The nanobody studied here covers a patch of strands, loops and helix on the plasmid maintenance system killer protein of Posidoniimonas corsicana. This surface mixes acidic and basic side chains with hydrophobic ones and exposed backbone.

Target sequence: MEVRHVDSDLEDAERNPEYRGALDRKRLRDFRKVMNVLRQVSNETELLRFRSLNYERLKGKRKHEHSVRTNKQWRLIFEIEKRGGPNNNVLVIKGIEDYH

Starting nanobody: EVQLVESGGGLVQAGDSLRLSCTASGRTSSIFAVAWFRQAPGKEREFVSVIVTVNGKTDYADSVRGRFSISADSAKNTVYLQMNSLKPEDTAVYYCAVKHRISYYGLGDEDEYSHWGQGTQVTVSS

A model of the two together, with the target as the first chain:
Amino acid sequence: MEVRHVDSDLEDAERNPEYRGALDRKRLRDFRKVMNVLRQVSNETELLRFRSLNYERLKGKRKHEHSVRTNKQWRLIFEIEKRGGPNNNVLVIKGIEDYH
Amino acid sequence: EVQLVESGGGLVQAGDSLRLSCTASGRTSSIFAVAWFRQAPGKEREFVSVIVTVNGKTDYADSVRGRFSISADSAKNTVYLQMNSLKPEDTAVYYCAVKHRISYYGLGDEDEYSHWGQGTQVTVSS
């Protein structure tokens, strides 16, 4: 899917092999693996095929947010921008937070 | 849960200084940023200042830049807001808030903050 970063540090973390920022080495590795999957899929429903990601839509006031696990402790939060077709949606990367 | 307690508010005269404290307790791990917001009567809550825990980076609203200073004492789980050269326009309830999401996006956006203190009143008389 097409991806848009709202945070330049996370954009740098994905793209820059010389990255030095908020993510340590382990979280950086896990983040990059998840980002590779997000870029490969055609739409968000395909994320359900990756059981380790534990893709879910958040609830209540956060119902516009979606999450995938980067590991057992951390999750990546994103929103979805609709662009007219089911395969034209854009993932908007919001950040990483403690899952528990 | 994390709990936040603000203190240090009061009634002062224009030109005076105050120092606010925000002490965190409970689950204080994974805090990415701590911010101060304020709300004057009849106005929307507005950003005042923020400190990022990982590197100590700070930012300020333009209305307080050069007068206010944010700092942290990690040993005490406490963030301070030093408020100098106070003006009547600084009269508000001041809130501290914590951001758990690792992201520099929206450091001044109240919707990015997951836990809030109950607030402390600051009143500046002319």
């Amino acid at each position: 899917m097409e991806v848009r970063h709202v945070d330049s540090d996370l954009e740098d973390a994905e793209r820059n092999p010389e990255y030095r920022g908020a993510l340590d080495r382990k979280r950086l590795r896990d983040f990059r693996k998840v980002m590779n999957v997000l870029r490969q899929v055609s739409n968000e429903t395909e994320l359900l095929r990756f059981r380790s990601l534990n893709y879910e839509r958040l609830k209540g006031k956060r119902k516009h947010e979606h999450s995938v696990r980067t590991n057992k402790q951390w999750r990546l939060i994103f929103e979805i921008e609709k662009r007219g077709g089911p395969n034209n949606n854009v993932l908007v990367i919001k950040g990483i937070e403690d899952y528990h | 849960e994390v709990q936040l307690v603000e203190s240090g508010g009061g009634l002062v005269q224009a030109g005076d200084s105050l120092r606010l404290s925000c002490t965190a307790s409970g689950r204080t791990s994974s805090i990415f940023a701590v911010a101060w917001f304020r709300q004057a009567p009849g106005k929307e809550r507005e950003f005042v200042s923020v400190i990022v825990t990982v590197n100590g980076k700070t930012d300020y609203a333009d209305s307080v830049r050069g007068r206010f200073s944010i700092s942290a004492d990690s040993a005490k789980n406490t963030v301070y807001l030093q408020m100098n050269s106070l003006k009547p326009e600084d009269t508000a309830v001041y809130y501290c808030a914590v951001k758990h999401r690792i992201s520099y996006y929206g450091l001044g956006d109240e919707d990015e903050y997951s836990h809030w203190g109950q607030g402390t009143q600051v009143t500046v008389s002319s």

Every structure and outcome described here is a computed prediction, with no experiment behind it. Residues are numbered sequentially along each chain, without an antibody numbering scheme.

At the start, the binder's CDR3 loop, from Arg101 to Tyr105, lies against the target's Lys94 to Glu97 strand and reaches its Val6, Asp7 and Asp9. In CDR1, the binder's Arg27 and Ser30 meet the target's His100 and Asp98, respectively. Each trial makes replacements in the reference, the best design so far, and they carry forward only if the variant improves on it.

## Trial 1

Problem: What's the likely effect of Y104L, Y105E and E112K together?

Solution: Likely a large loss in binding, with no reliable placement on the target. In the reference, binder Tyr104 rests against target Asp7 and Asp9, Tyr105 touches Val6, and Glu112 has no lasting contact. Glutamate may be unwelcome near the acidic Asp7, but the replacements cannot be judged separately.

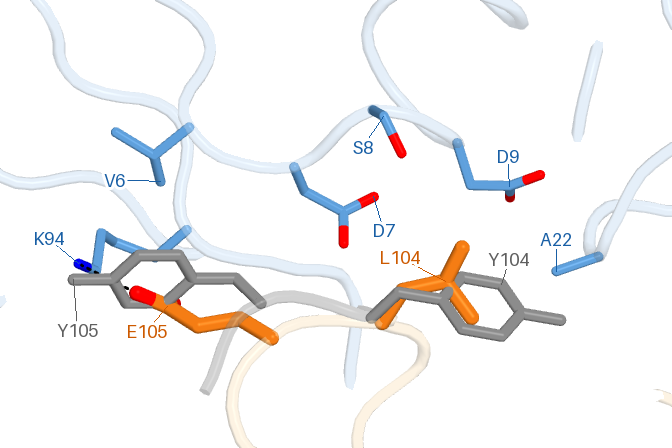
Y104L and Y105E near target Val6, Asp7 and Asp9, with old side chains gray, new ones orange and target residues blue. Dashes in these pictures mark polar contacts in a single prediction; the text follows the consensus of the predictions, so the two can differ.

## Trial 2

Problem: How does the I102T, S103E, Y104F variant bind compared with the reference?

Solution: It is predicted to bind far more weakly, and its position becomes uncertain. Binder Ile102 normally nestles against target Leu23, Trp74 and Ile96, while Ser103 touches Asp7 and hydrogen-bonds to the Lys94 backbone. Reduced hydrophobic surface, an acid beside Asp7 and the missing tyrosine hydroxyl could each contribute.

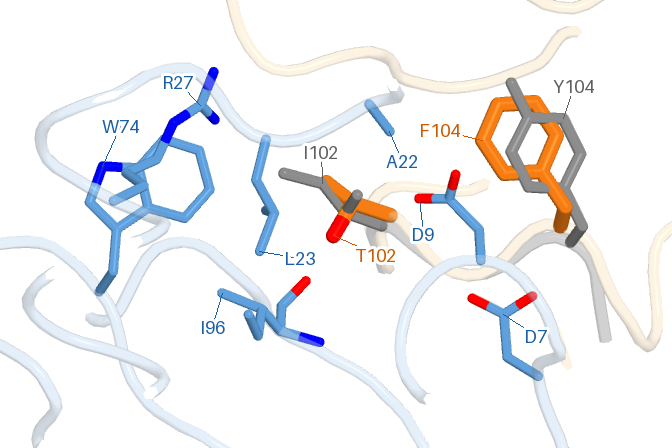
I102T and Y104F, overlaid on the earlier pose, with target Asp7, Leu23, Trp74 and Ile96.

## Trial 3

Problem: Is the Y105L variant a stronger binder?

Solution: No, it is predicted to be much weaker. Binder Tyr105 touches target Val6, whereas the leucine variant finds no convincing binding arrangement. Leucine would seem a reasonable partner for valine, so this contact does not explain the size of the loss.

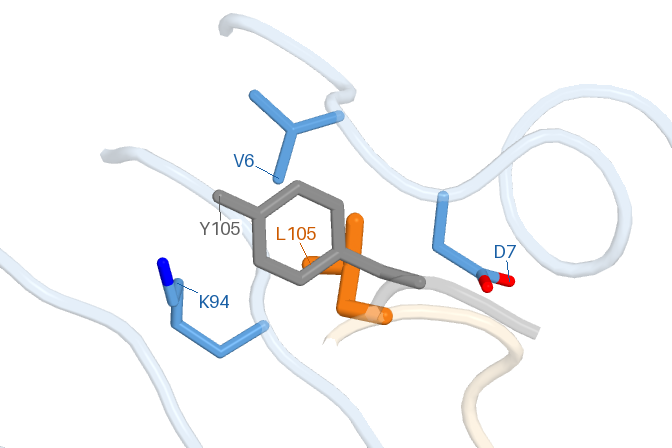
Y105L beside target Val6, Asp7 and Lys94.

## Trial 4

Problem: Is the S30N, R101G, Y104R variant worse at binding than the reference?

Solution: Yes, it is predicted to be far worse, with no dependable pose. Binder Arg101 forms salt bridges with target Glu65 and Glu97 and lies along Ile77, Lys94 and Gly95. Glycine offers neither the charge nor the reach. However, Ser30's hydrogen bond to target Asp98 and Tyr104's contacts are also at stake, so the cause stays open.

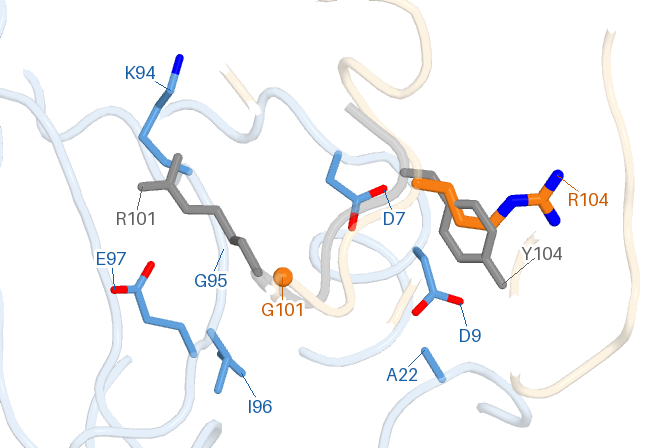
R101G and Y104R, overlaid on the earlier pose, with target Asp7, Asp9, Lys94 and Glu97.

## Trial 5

Problem: Would you expect H100F, S103N and Y105V to help this binder engage the target?

Solution: Yes, they should help, and this variant becomes the reference. Binder Phe100, like the histidine, only grazes target Ile96 and Glu97. Asn103 keeps serine's contact with Asp7 and its hydrogen bond to the Lys94 backbone. Val105 touches Asp7 as well as Val6. Its compact shape may fit well here, but no replacement can take the credit alone.

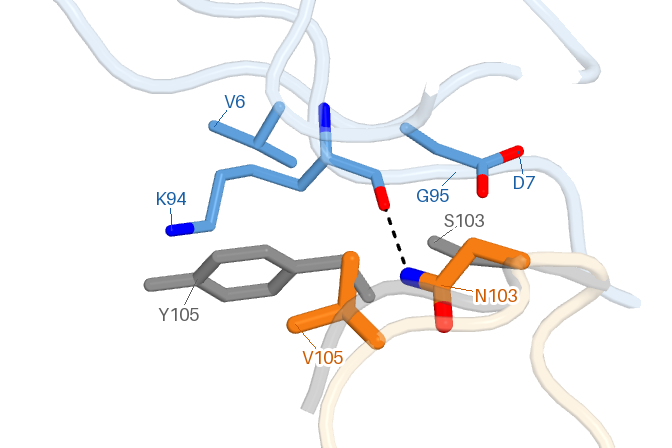
S103N and Y105V beside target Val6, Asp7, Lys94 and Gly95.

## Trial 6

Problem: How does I102T alter the way the binder recognises the target?

Solution: Predicted recognition worsens sharply. Binder Thr102 keeps the contact and backbone pairing with target Ile96, and adds hydrogen bonds to that residue's backbone and to the target's Arg27. Yet it loses Leu23 and Trp74, suggesting that polar bonds cannot make up for hydrophobic packing here.

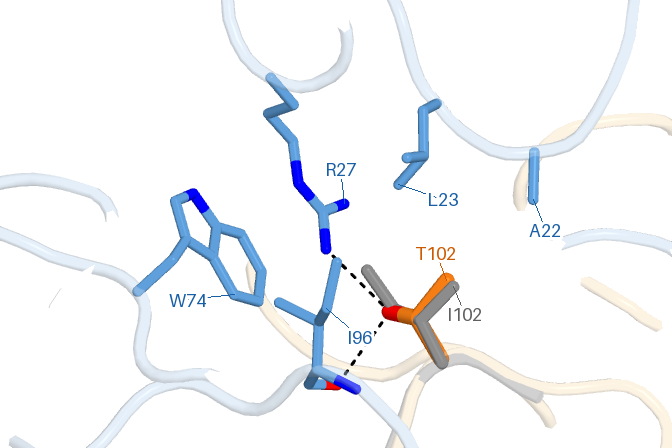
I102T among target Leu23, Arg27, Trp74 and Ile96.

## Trial 7

Problem: What's the likely effect of N55D?

Solution: Likely a gain in binding, so Asp55 joins the reference. Neither asparagine nor aspartate at this CDR2 position stays in touch with the target. Elsewhere, binder Tyr104 gains a contact with target Ala22. The effect may be indirect, since the contacts do not show how the added charge helps.

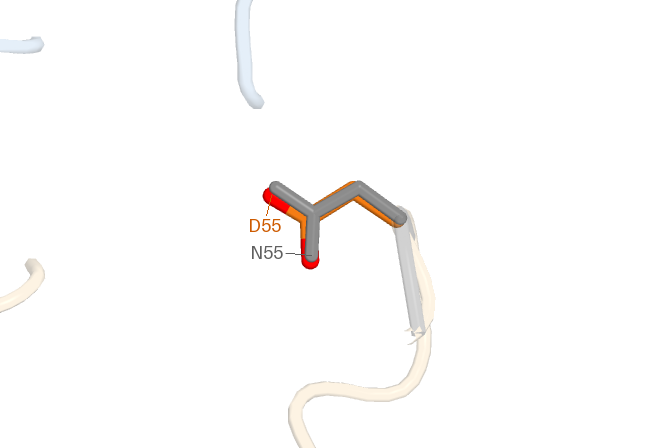
N55D, with no target residue close enough to draw.

## Trial 8

Problem: With Asp55 in place, how does the I102T variant bind compared with the reference?

Solution: It is predicted to bind more weakly. Binder Thr102 again holds target Ile96 and hydrogen-bonds to the target's Arg27, while giving up Leu23 and Trp74. Binder Ser30 gains a hydrogen bond to target Gln73. The loss is milder than before, but points to the same need for hydrophobic contact.

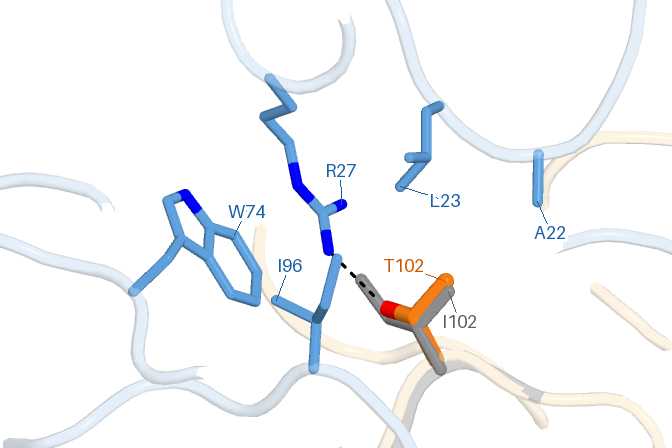
I102T with target Ala22, Leu23, Arg27, Trp74 and Ile96.

## Trial 9

Problem: Is the S29N variant a stronger binder?

Solution: No, it is predicted to bind about as well, so Ser29 stays. This CDR1 position has no persistent target contact with either residue, and exchanging small polar side chains there apparently matters little.

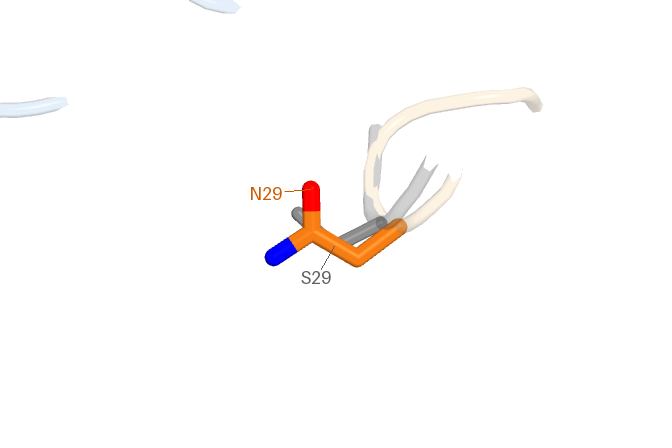
S29N, with no target residue near enough to show.

## Trial 10

Problem: Is the S30M variant worse at binding than the reference?

Solution: Yes, it is predicted to be worse. Binder Ser30 touches and hydrogen-bonds to target Asp98. Methionine keeps the contact and reaches Gln73 and Trp74, but loses the bond. A long nonpolar side chain may sit poorly beside the aspartate, even though it touches more of the target.

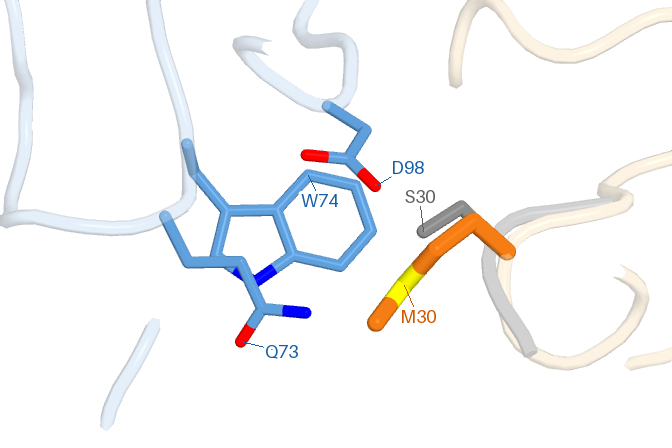
S30M beside target Gln73, Trp74 and Asp98.

## Trial 11

Problem: Would you expect V54L to help this binder engage the target?

Solution: No, it should hinder engagement. Valine and leucine at this CDR2 position both rest against target Ala22. The larger leucine may fit less comfortably, but the unchanged contact gives no clear explanation.

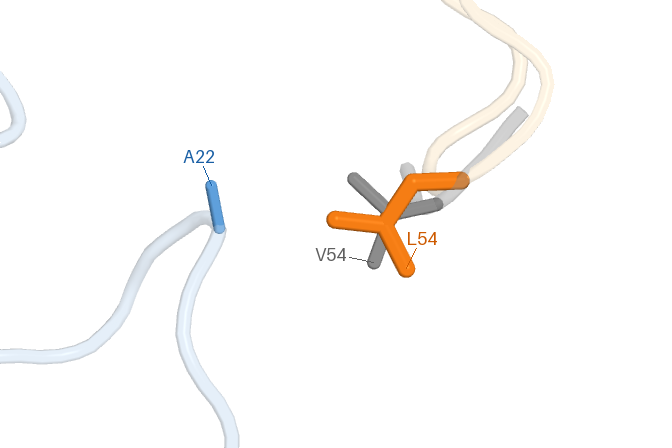
V54L beside target Ala22.

## Trial 12

Problem: How do F100Y, R101Y and I102T alter the way the binder recognises the target?

Solution: Predicted recognition worsens greatly, leaving no trustworthy pose. Binder Phe100 has little contact to lose, but Tyr101 cannot reproduce arginine's salt bridges with target Glu65 and Glu97. Thr102 is already unfavorable alone, so the damage cannot be assigned to Tyr101 specifically.

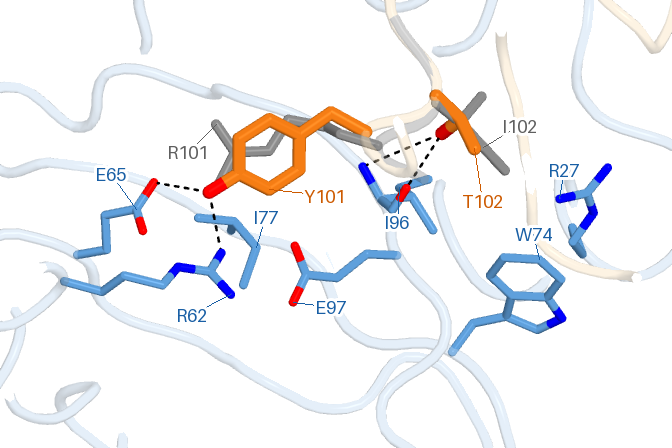
R101Y and I102T with target Glu65, Trp74, Ile96 and Glu97.

## Trial 13

Problem: What's the likely effect of F100Y alone?

Solution: Likely no real change, and the reference keeps Phe100. Either ring merely brushes target Ile96 and Glu97, so the hydroxyl seems to have little to do. This suggests that the previous trial's loss comes from its other replacements.

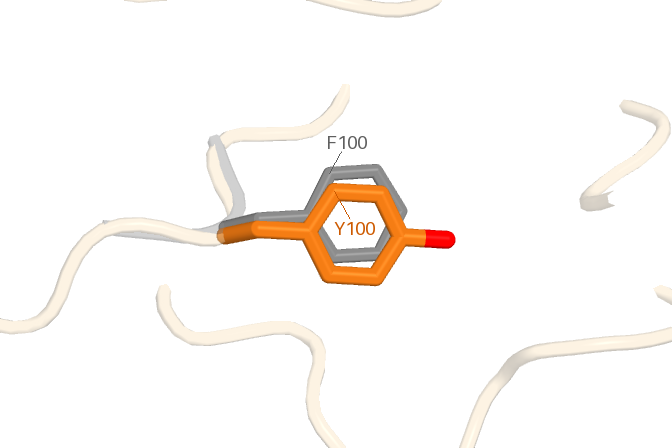
F100Y, with no target residue within drawing range.

## Trial 14

Problem: How does the S30G, F100W, I102Y variant bind compared with the reference?

Solution: It is predicted to bind more weakly. Binder Gly30 lacks serine's hydrogen bond and only skims target Asp98 and Trp74, while Trp100 remains peripheral. Tyr102 keeps Trp74, Ile96 and the backbone pairing, but loses Leu23. The ring may suit that cluster less well than isoleucine, though its effect is not isolated.

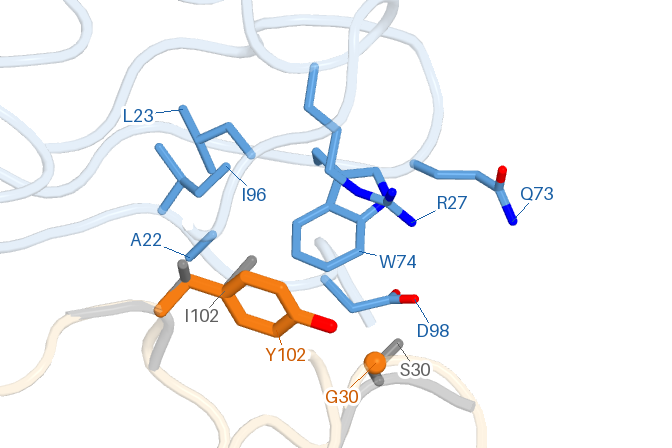
I102Y and S30G with target Leu23, Trp74, Ile96 and Asp98.

## Trial 15

Problem: Is the Y104G variant a stronger binder?

Solution: No, it is predicted to be far weaker and cannot be placed with confidence. Binder Tyr104 lies against target Asp9 and Ala22, and its backbone hydrogen-bonds to Asp7. Glycine could still make that bond in principle, so the missing side chain or added loop flexibility is the probable cause.

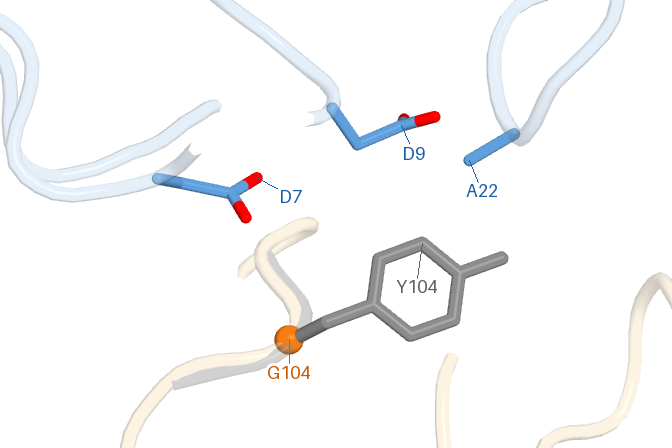
Y104G near target Asp7, Asp9 and Ala22.

## Trial 16

Problem: Is the R101F, N103Y, Y104N variant worse at binding than the reference?

Solution: Yes, it is predicted to be much worse, with no settled position. Binder Phe101 lacks the charge that pairs with target Glu65 and Glu97. Tyr103 brings bulk where asparagine meets Asp7 and the Lys94 backbone, and Asn104 removes the ring from Asp9 and Ala22. Any of these could be responsible.

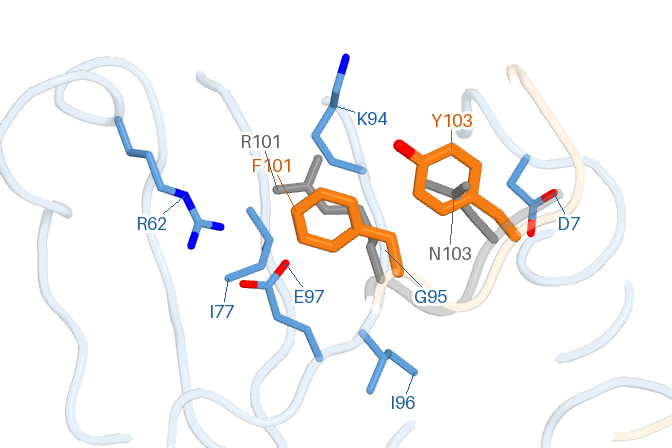
R101F and N103Y, overlaid on the earlier pose, with target Asp7, Lys94 and Glu97.

## Trial 17

Problem: Would you expect R101E to help this binder engage the target?

Solution: No, it should hinder engagement severely, and no credible pose emerges. Binder Arg101 sits near the target's like-charged Arg62, which might seem to invite an acid. But glutamate trades the salt bridges with Glu65 and Glu97 for probable repulsion, suggesting that these acidic partners matter more.

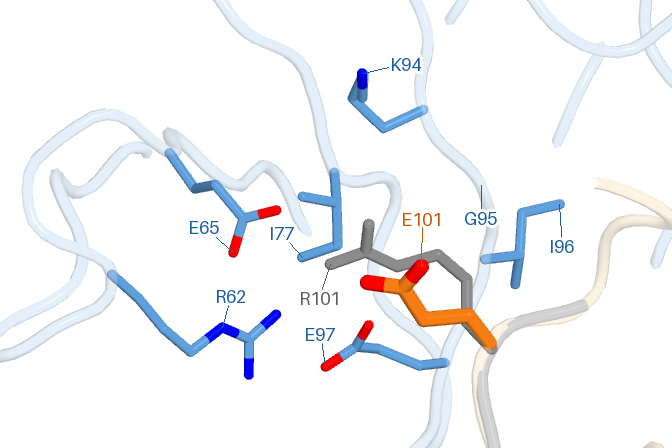
R101E, overlaid on the earlier pose, with target Arg62, Glu65 and Glu97.

## Trial 18

Problem: How does F100G alter the way the binder recognises the target?

Solution: Predicted recognition improves, and Gly100 is kept. Like phenylalanine, it makes only glancing contact with target Ile96 and Glu97. Elsewhere, binder Arg27 gains a hydrogen bond to the target's His100, while Ser30 loses its bond to Asp98. Removing the ring may let the loops settle differently, though the contacts do not establish this.

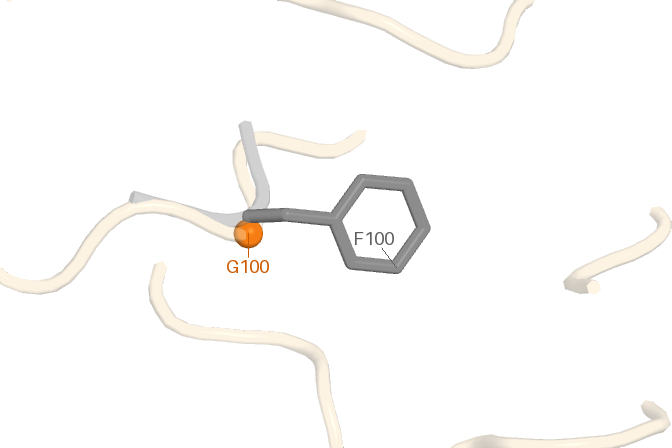
F100G, with no target residue close enough to appear.

## What this target wants

The best design carries N55D, H100G, S103N and Y105V. It is predicted to bind far better than the starting nanobody, with a confidently modelled interface.

Final nanobody: EVQLVESGGGLVQAGDSLRLSCTASGRTSSIFAVAWFRQAPGKEREFVSVIVTVDGKTDYADSVRGRFSISADSAKNTVYLQMNSLKPEDTAVYYCAVKGRINYVGLGDEDEYSHWGQGTQVTVSS

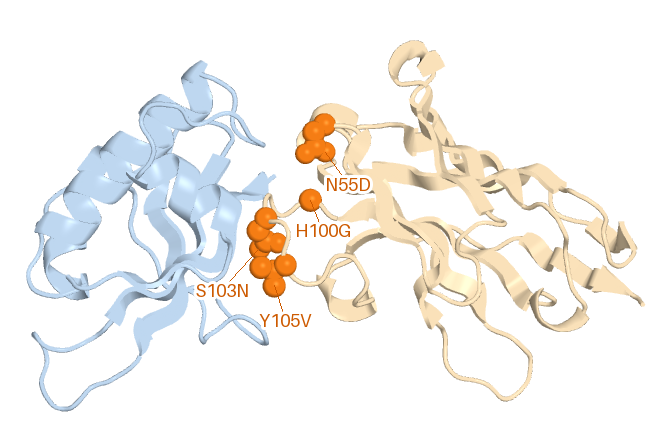
The whole final complex, with the target pale blue, the binder pale orange and side chains that differ from the start as orange spheres.

The predictions favor an interface carried by binder positions 101 to 105. Position 101 suits arginine, whose positive charge reaches target Glu65 and Glu97. Position 102 suits hydrophobic isoleucine, which touches Leu23, Trp74 and Ile96 while pairing backbones with Ile96. Position 104 suits tyrosine, spanning Asp9 and Ala22. Small polar asparagine at 103 and compact valine at 105 fit beside Asp7, although they are only tested together and alongside H100F.

Around this core, the predictions favor serine at binder position 30, valine at 54, aspartate at 55 and glycine at 100, the last two apparently acting indirectly. Binder Arg27, never varied, ends up with a salt bridge to target Asp98 and a hydrogen bond to the target's His100.

The predictions argue against an acid at 101, threonine at 102, glycine at 104, leucine at 105 and the larger side chains tried alone at 30 and 54. Above all, they favor preserving the charge pairing and hydrophobic fit of CDR3, even over replacements that offer extra hydrogen bonds.